# Redesigning a minibinder against an NSP1-like protein from Pleosporales

The target is a nucleoporin NSP1-like C-terminal domain-containing protein from Pleosporales.

Target sequence: MDNEAATGQPKSHSKTGVTFRAAHLDVMVDLNNPRPPVSETFYSLRQQVNTTWHELEAAEGHLVALDDTIDAEMLSYVSANQKATMQQVWAERYRITIQKYAPAIDEAEKCCSELTGGIQALEKAAHGESQTLEGQATLEIDIDVMRNCLDTTKNIIEAGRAQLEQARSRPAGT

Starting binder: MSEQEEYIEFLKKQYYSSVKRYKRFSSRKGIYSGKDYNDELKKYTKKRIDRLIELIEILKKNE

Modelled complex:
């Protein structure tokens, strides 16, 4: 709600489910030319891809926070159970990893797939648009930034899936 | 390799991976969801690094 004040425009309405921030940016950035030179369809696709990009960032942040959470829980477990065998320590880590990592990895992978598809659609659609040199350069920068986020998140997912595979394949205890 | 040695080696691998992540988040300048976003990821990664060190040390002390 209060974040809309940074644009200085929407004072009488809620942003919940109605408009995306990119539409406000477009209005502010292009005061001398209020419509972008690209088609409405292409503009809408860029807004959709931007939404998917932010969802991926949230999923990435969740995975990074979970890594710390799992280690914090393991520290608490080991501290409270100083007589636990190492088999019990491994088993507890596997339990927490399966419980917390599996749904977060699934969501992050879904976000990666959606953004990858969105970027591909955006690149294909851009071939049919008459873009200025500035517009094309901005698009290339945005795609590069999105791909860097994808690469980082995919590396985190790969590491998480390896831990899940280990957790699911090891026999419990002695 | 003992179970304790195996688990500590696993934790060391997580530590090195986290250091590499921290450096990547520090150099990721092309993301403009906000500089604060990368700074937040660095904070969580640093906390994990510290916890991994603490966890390794307490496991070495336990018998």
């Amino acid at each position: 709600m209060d974040n809309e004040a940074a644009t200085g425009q929407p004072k009488s309405h809620s942003k919940t489910g109605v408009t995306f921030r990119a539409a406000h940016l477009d209005v502010m950035v292009d005061l001398n030319n209020p419509r972008p030179p690209v088609s409405e369809t292409f503009y809408s696709l860029r807004q959709q891809v931007n939404t998917t990009w932010h969802e991926l960032e949230a999923a990435e942040g969740h995975l990074v926070a979970l890594d710390d959470t799992i280690d914090a829980e393991m520290l608490s477990y080991v501290s409270a159970n100083q007589k636990a065998t190492m088999q019990q320590v491994w088993a507890e880590r596997y339990r927490i990893t399966i419980q917390k990592y599996a749904p977060a990895i699934d969501e992050a992978e879904k976000c990666c797939s959606e953004l990858t598809g969105g970027i591909q659609a955006l690149e294909k659609a851009a071939h049919g648009e008459s873009q200025t040199l500035e517009g094309q350069a901005t698009l290339e920068i945005d795609i590069d930034v999105m791909r860097n986020c994808l690469d980082t998140t995919k590396n985190i997912i790969e590491a998480g899936r390896a831990q899940l595979e280990q957790a699911r394949s090891r026999p419990a205890g002695t | 390799m003992s179970e304790q040695e195996e688990y500590i080696e696993f934790l060391k691998k997580q530590y090195y991976s986290s250091v590499k992540r921290y450096k990547r988040f520090s150099s990721r300048k092309g993301i403009y969801s906000g500089k604060d976003y990368n700074d937040e990821l660095k904070k969580y990664t640093k906390k994990r690094i510290d916890r991994l060190i603490e966890l390794i040390e307490i496991l070495k002390k336990n018998e």

All structures and effects described here come from computation, not from experiment.

1. The first step makes three binder substitutions: Arg21→Leu, Leu52→His and Glu54→Phe. Arg21 forms a salt bridge with target Asp67 and lies against Ile156, while Leu52 and Glu54 rest on target Asp71 and Leu75. The variant is predicted to engage the target far less strongly than its parent, the starting design. No reliable complex emerges, so the cause is unclear, although leucine cannot keep the salt bridge.

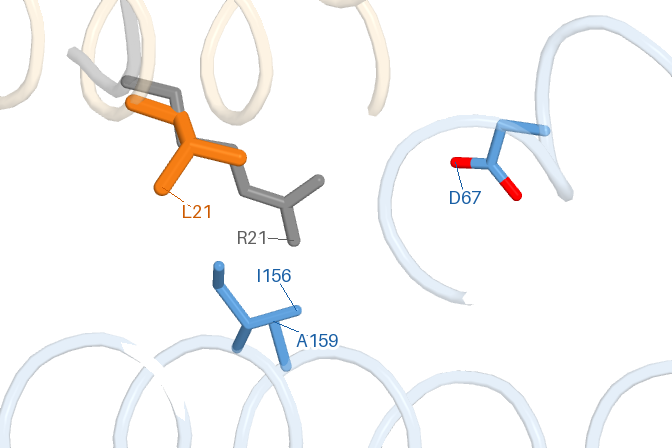
Arg21→Leu near target Asp67, Ile156 and Ala159, with the old side chain gray, the new one orange and target residues blue. Only one of the repeated predictions is pictured each time, with dashes for its possible hydrogen bonds; only those that persist from model to model count as bonds in the text.

2. Next come Gln14→Met, Arg24→Lys and Leu52→Ile. Gln14 hydrogen-bonds to target Gln163, Arg24 grazes target Asp151 and Thr152, and Leu52 meets target Asp71. Relative to the parent, this is predicted to be a far poorer binder. It docks differently, with Met14 against target Glu57 and Lys24 paired with target Asp68. Even conservative changes may help unseat a binding mode.

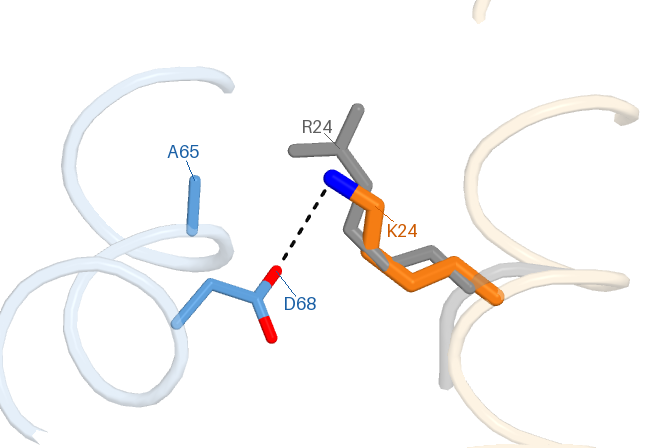
Arg24→Lys near target Ala65 and Asp68, with the old binder laid onto the new pose.

3. This step combines Tyr7→Pro, Arg24→Tyr and Tyr37→Glu. Tyr7, in the first helix, covers target Met86, Val89, Trp90 and Arg93; Arg24 is peripheral; and Tyr37, in the second helix, hydrogen-bonds to target Glu60 and the Glu57 backbone. The call is that predicted binding is sharply down, with no dependable pose. Proline may disrupt the helix, and Glu37 would face target residues of like charge.

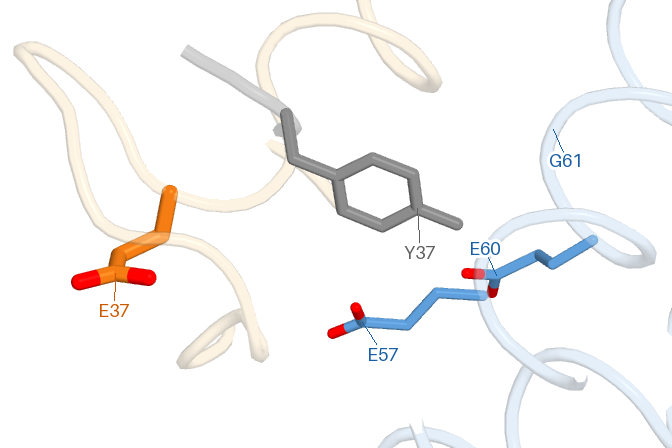
Tyr37→Glu near target Glu57, Glu60 and Gly61, with the variant laid onto the earlier design's pose.

4. Tyr7→Leu and Phe10→Asp replace two rings that lie against target Trp90 and Arg93, and Arg21→Tyr replaces the partner of target Asp67. The variant is expected to engage the target much less strongly than the parent. Asp10 gains a salt bridge with target Arg93, but Leu7 no longer reaches target Met86 or Val89, and Tyr21 keeps only target Ile156. The new charge pair apparently cannot repay these losses.

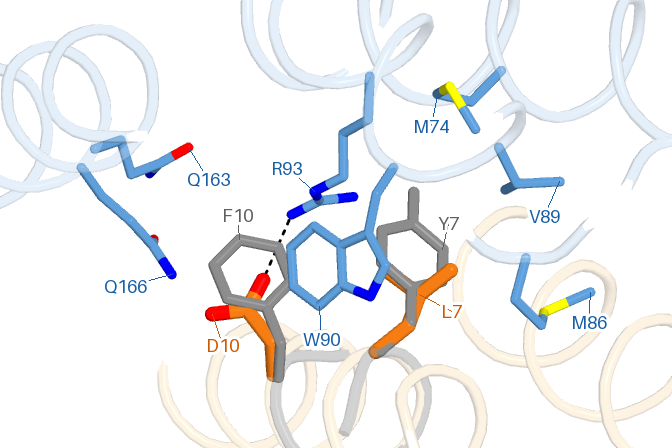
Tyr7→Leu and Phe10→Asp among target Met86, Val89, Trp90 and Arg93.

5. Tyr32→Glu alters a position with no lasting target contact, and Leu55→Ile alters one that sits against target Met74, Leu75 and Val78. Together they make a better binder in the prediction, and this variant becomes the parent. Ile55 keeps the same neighbors and Glu32 stays clear of the target, while binder Ile58 replaces Leu59 against target Val78. A subtly improved hydrophobic fit is possible, but the contacts do not settle which substitution helps.

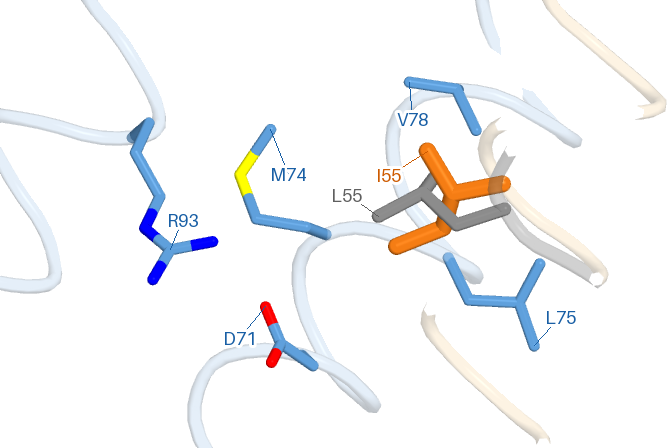
Leu55→Ile beside target Met74, Leu75 and Val78.

6. The substitutions are Tyr7→Met, Gly30→Val and Asn62→Met. Tyr7 occupies the patch around target Trp90, Gly30 is a loop residue without steady contact, and Asn62, near the binder's C-terminus, brushes target Gln82. Predicted binding is up, and all three are carried forward. Met7 keeps the tyrosine's packing partners, Met62 settles against target Gln82 and Ala84, and Val30 stays unengaged. Flexible, nonpolar methionine may mold well to both sites, though neither is tested alone.

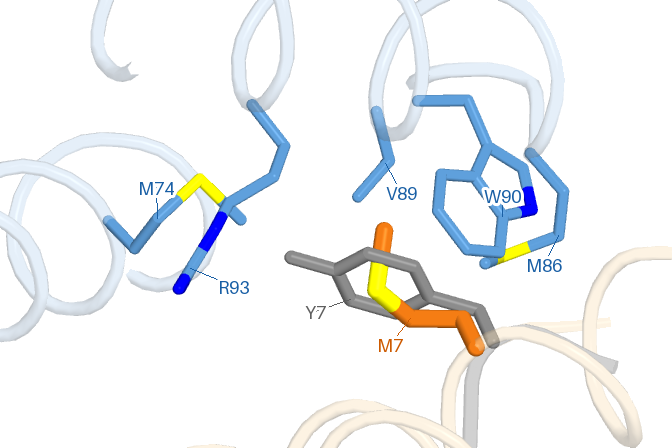
Tyr7→Met among target Met74, Met86, Val89, Trp90 and Arg93.

7. Arg21→Gln, Tyr44→Ile and Lys47→Arg all lie along an acidic stretch of the target. Arg21 pairs with target Asp67, Tyr44 leans on target Ala65 and Asp68, and Lys47 pairs with that same Asp68. The variant is predicted to engage the target about as strongly as the parent, which is retained. Gln21 gives up its salt bridge, Ile44 reaches target Val64, and Arg47 preserves its charge pair. Either the Arg21 bridge is dispensable or other changes offset its loss.

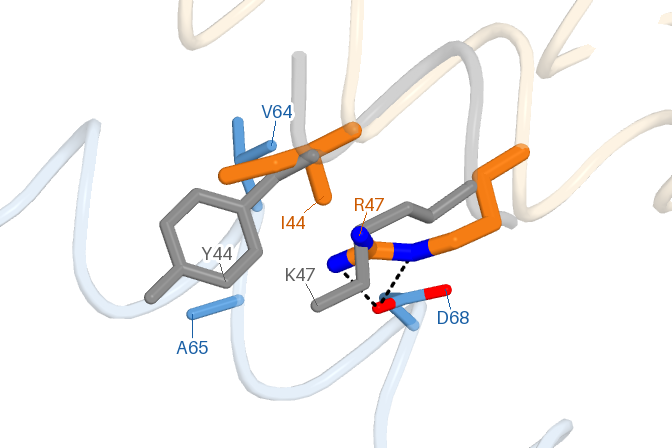
Tyr44→Ile and Lys47→Arg beside target Val64, Ala65 and Asp68.

8. Here the changes are Gln14→Glu, Tyr44→Phe and Arg48→Tyr. Gln14 bonds to target Gln163, Tyr44 touches target Ala65 and Asp68, and Arg48 forms salt bridges with target Asp67 and Asp71. Relative to the parent, the result is a far poorer predicted binder that finds no trustworthy pose. Removing a positive charge from between the aspartates is a plausible cause, though the other substitutions may contribute.

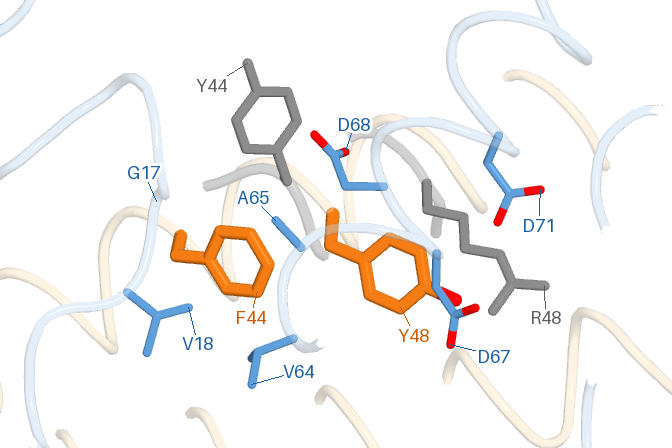
Arg48→Tyr and Tyr44→Phe near target Val64, Asp67, Asp68 and Asp71.

9. Phe10→Glu, Gln14→Arg and Phe25→Tyr all fall in the first helix. Phe10 lies against target Trp90, Arg93 and Gln163, Gln14 bonds to that Gln163, and Phe25 spans target Val64 and Thr152. Computed binding is down. Glu10 only skims target Trp90, Arg14 keeps its hydrogen bond but approaches the like-charged target Arg93, and Tyr25 trades target Val64 for a hydrogen bond to Glu60. As in step 4, an acid seems a poor replacement for the ring at position 10.

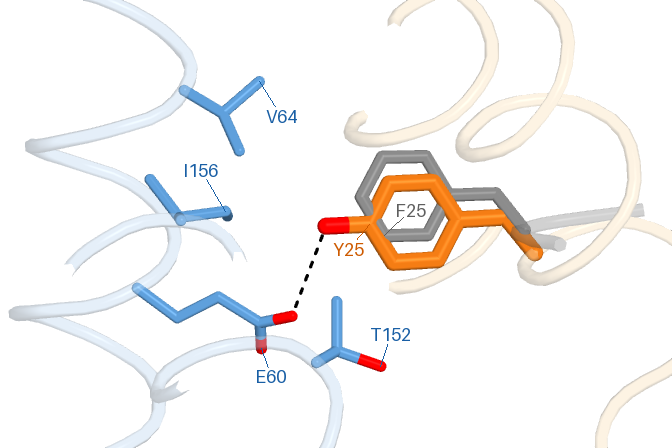
Phe25→Tyr among target Glu60, Val64, Thr152 and Ile156.

10. This step introduces Glu3→Asp, Lys12→Val and Arg24→Asn. Glu3 touches target Trp90 and shares a backbone hydrogen bond with it, Lys12 has no steady partner, and Arg24 lightly brushes the surface around target Thr152. The variant is predicted to engage the target less strongly than the parent. Asp3 adds a salt bridge with target Arg170, while Val12 and Asn24 contribute little contact. Elsewhere, binder Phe10 slips off target Trp90 and binder Arg48 packs less closely, which may outweigh the gain.

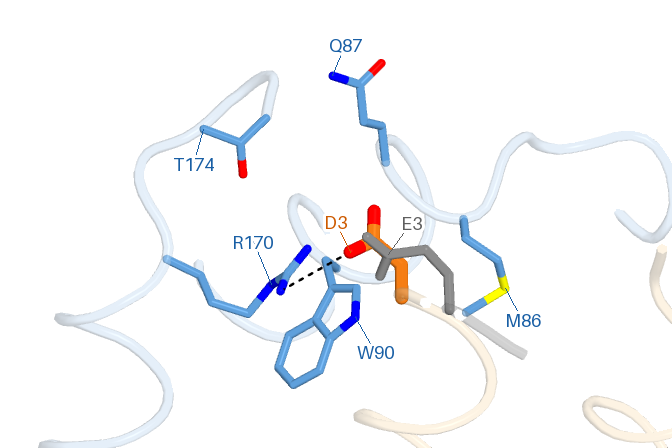
Glu3→Asp near target Met86, Gln87, Trp90 and Arg170.

11. Arg24→Asn and Tyr44→Ile return, joined by Lys29→Pro. Arg24 grazes target Thr152, Tyr44 rests on target Ala65 and Asp68, and Lys29, in the loop between the helices, pairs with target Asp144 and touches Val145. The combination is predicted to be a better binder and becomes the parent. Asn24 hydrogen-bonds to target Thr152, Ile44 meets target Val64, and Pro29 nestles against target Asp144, Val145 and Asn148. Binder Met7 and Leu11 also reach target Met74. Proline may stiffen the loop in a useful shape, but the other two have only appeared in different company, so credit remains shared.

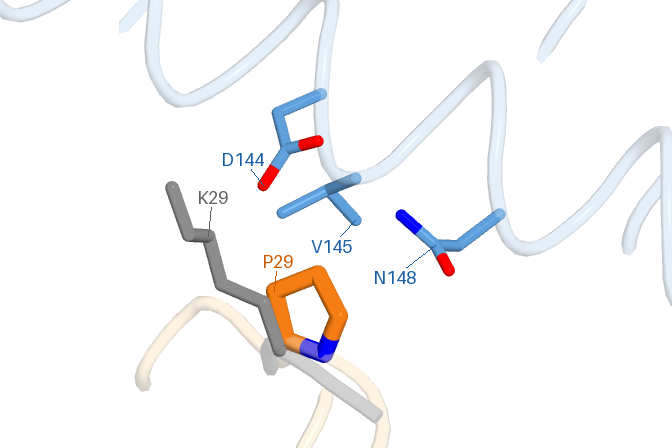
Lys29→Pro against target Asp144, Val145 and Asn148.

12. Glu3→Met, Pro29→Tyr and Tyr37→Lys follow. Glu3 shares its backbone bond with target Trp90, Pro29 fits against target Asp144, Val145 and Asn148, and Tyr37 hydrogen-bonds to target Glu60 and the backbone of Glu57 and Gly61. Predicted binding falls steeply. Met3 gains packing around target Met86 and Trp90, but Tyr29 and Lys37 make only glancing contact, and binder Phe10 leaves its main partners. Opposite charge alone does not seem to replace the fit of Tyr37.

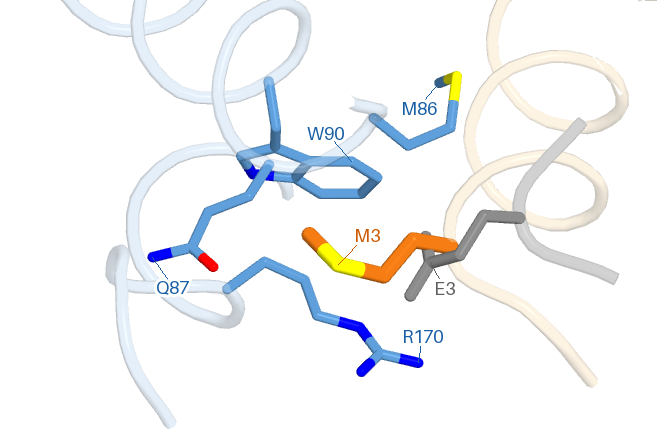
Glu3→Met near target Met86, Gln87, Trp90 and Arg170.

13. Met7→Tyr and Met62→Asn restore starting residues, alongside Arg51→Tyr. Met7 touches target Met74, Met86, Val89 and Trp90, Met62 lies on target Gln82 and Ala84, and Arg51 pairs with target Asp68. The variant is expected to engage the target far less strongly than the parent. Tyr7 misses target Met74, Asn62 swaps packing for a hydrogen bond to the target Gln82 backbone, and Tyr51 touches target Leu75 but forms no salt bridge. Lost packing and lost charge could both matter.

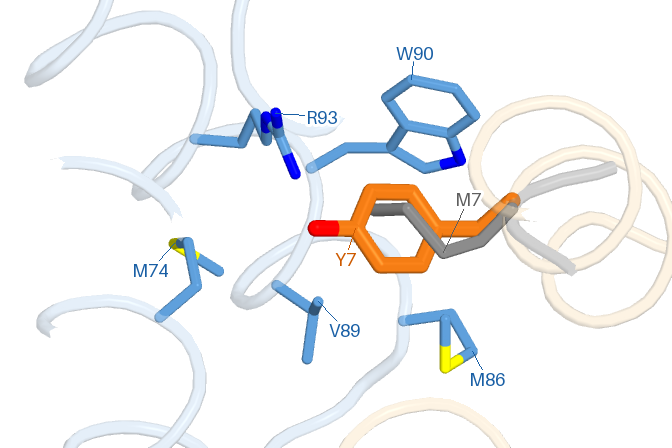
Met7→Tyr among target Met74, Met86, Val89, Trp90 and Arg93.

14. Gln4→Tyr and Lys47→Tyr place rings where Gln4 touches target Met86 and Lys47 pairs with target Asp68. Relative to the parent, this is a roughly equivalent binder in the prediction, and the parent stays. Tyr4 keeps the same neighbor, while Tyr47 loses the salt bridge and makes only faint contact. The Lys47 bridge appears expendable, perhaps because binder Arg51 still pairs with the same aspartate.

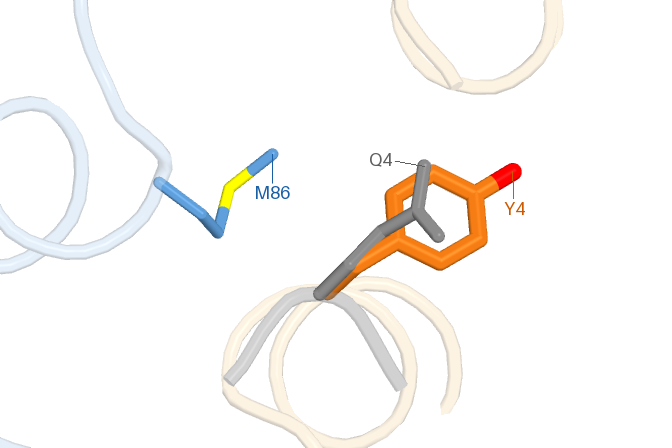
Gln4→Tyr beside target Met86.

15. The next set is Phe25→Arg, Ile31→Val and Arg51→Thr. Phe25 sits against target Val64 and Thr152, Ile31 in the loop against target His24 and Trp53, and Arg51 bridges to target Asp68. The computed call is that binding is far down. Arg25 pairs with target Glu60 but abandons the ring's packing, the shorter Val31 loses steady contact, and Thr51 forfeits the salt bridge. Each is a plausible cost, and the last echoes step 13.

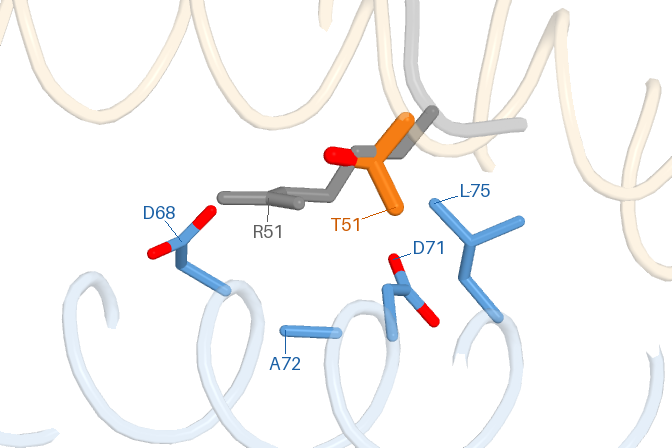
Arg51→Thr near target Asp68, Asp71, Ala72 and Leu75.

16. This step pairs Gln4→Ile with Ile31→Ala and Met62→Asn. The old residues touch, respectively, target Met86, target His24 and Trp53, and target Gln82 and Ala84. The variant is predicted to engage the target less strongly than the parent. Ile4 keeps its contact, but Ala31 only brushes target Val145 and Asn62 only brushes target Gln82. Lost nonpolar packing at these two sites is the likely explanation.

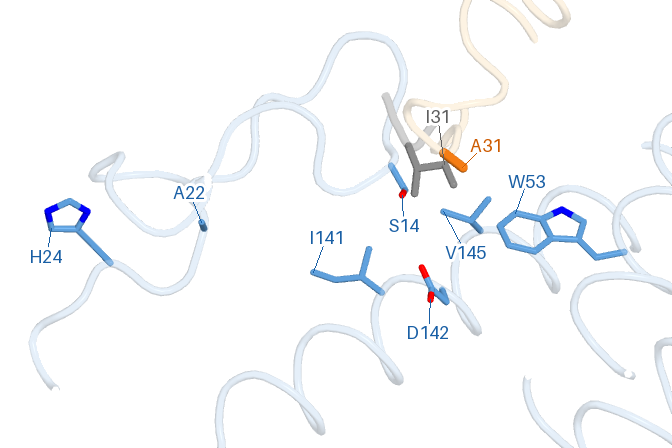
Ile31→Ala near target His24, Trp53 and Val145.

17. Met7→Gly and Tyr37→Val change one residue in each helix. Met7 fills the patch formed by target Met74, Met86, Val89 and Trp90, and Tyr37 bonds to the target around Glu57 and Glu60. These make a poorer predicted binder than the parent. Gly7 scarcely meets target Trp90, and Val37 has no lasting contact. Both replacements seem too small to reach the surfaces their predecessors covered.

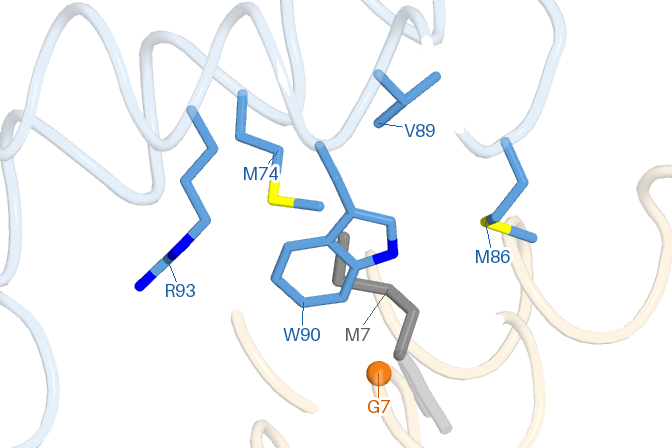
Met7→Gly near target Met74, Met86, Val89, Trp90 and Arg93.

The best design overall is the variant from step 11. It carries Tyr7→Met, Arg24→Asn, Lys29→Pro, Gly30→Val, Tyr32→Glu, Tyr44→Ile, Leu55→Ile and Asn62→Met, and it is predicted to bind far better than the starting design, with a confidently modelled interface.

Final binder: MSEQEEMIEFLKKQYYSSVKRYKNFSSRPVIESGKDYNDELKKITKKRIDRLIEIIEILKKME

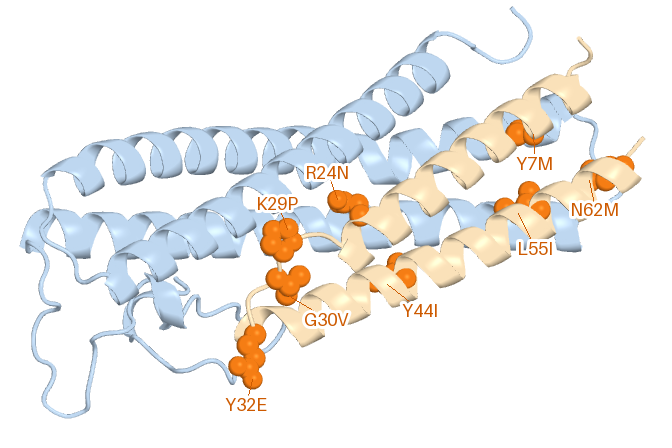
The whole final complex, with the target pale blue, the binder pale orange and the side chains that differ from the start as orange spheres.

Because the substitutions came in groups, the preferences at single positions are inferences. The predictions favor nonpolar coverage of the target surface from Met74 to Trp90, supplied by methionine at binder position 7, phenylalanine at 10, isoleucine at 55 and methionine at 62. Along the target's acidic helix, they favor arginine at binder positions 48 and 51 and tyrosine at 37, with Phe25 and Ile44 covering target Val64. In and near the binder's loop, they favor Asn24 for a hydrogen bond to target Thr152, a compact Pro29, and an Ile31 long enough to reach target His24 and Trp53. Binder positions 4 and 47 look tolerant, and position 21 may accept glutamine.

The predictions argue against acids at binder position 10, proline or glycine at 7, smaller side chains at 31, and replacing Tyr37, Arg48 or Arg51. Above all, they discourage giving up close packing to gain a salt bridge, since each variant that made that trade was predicted to bind less well.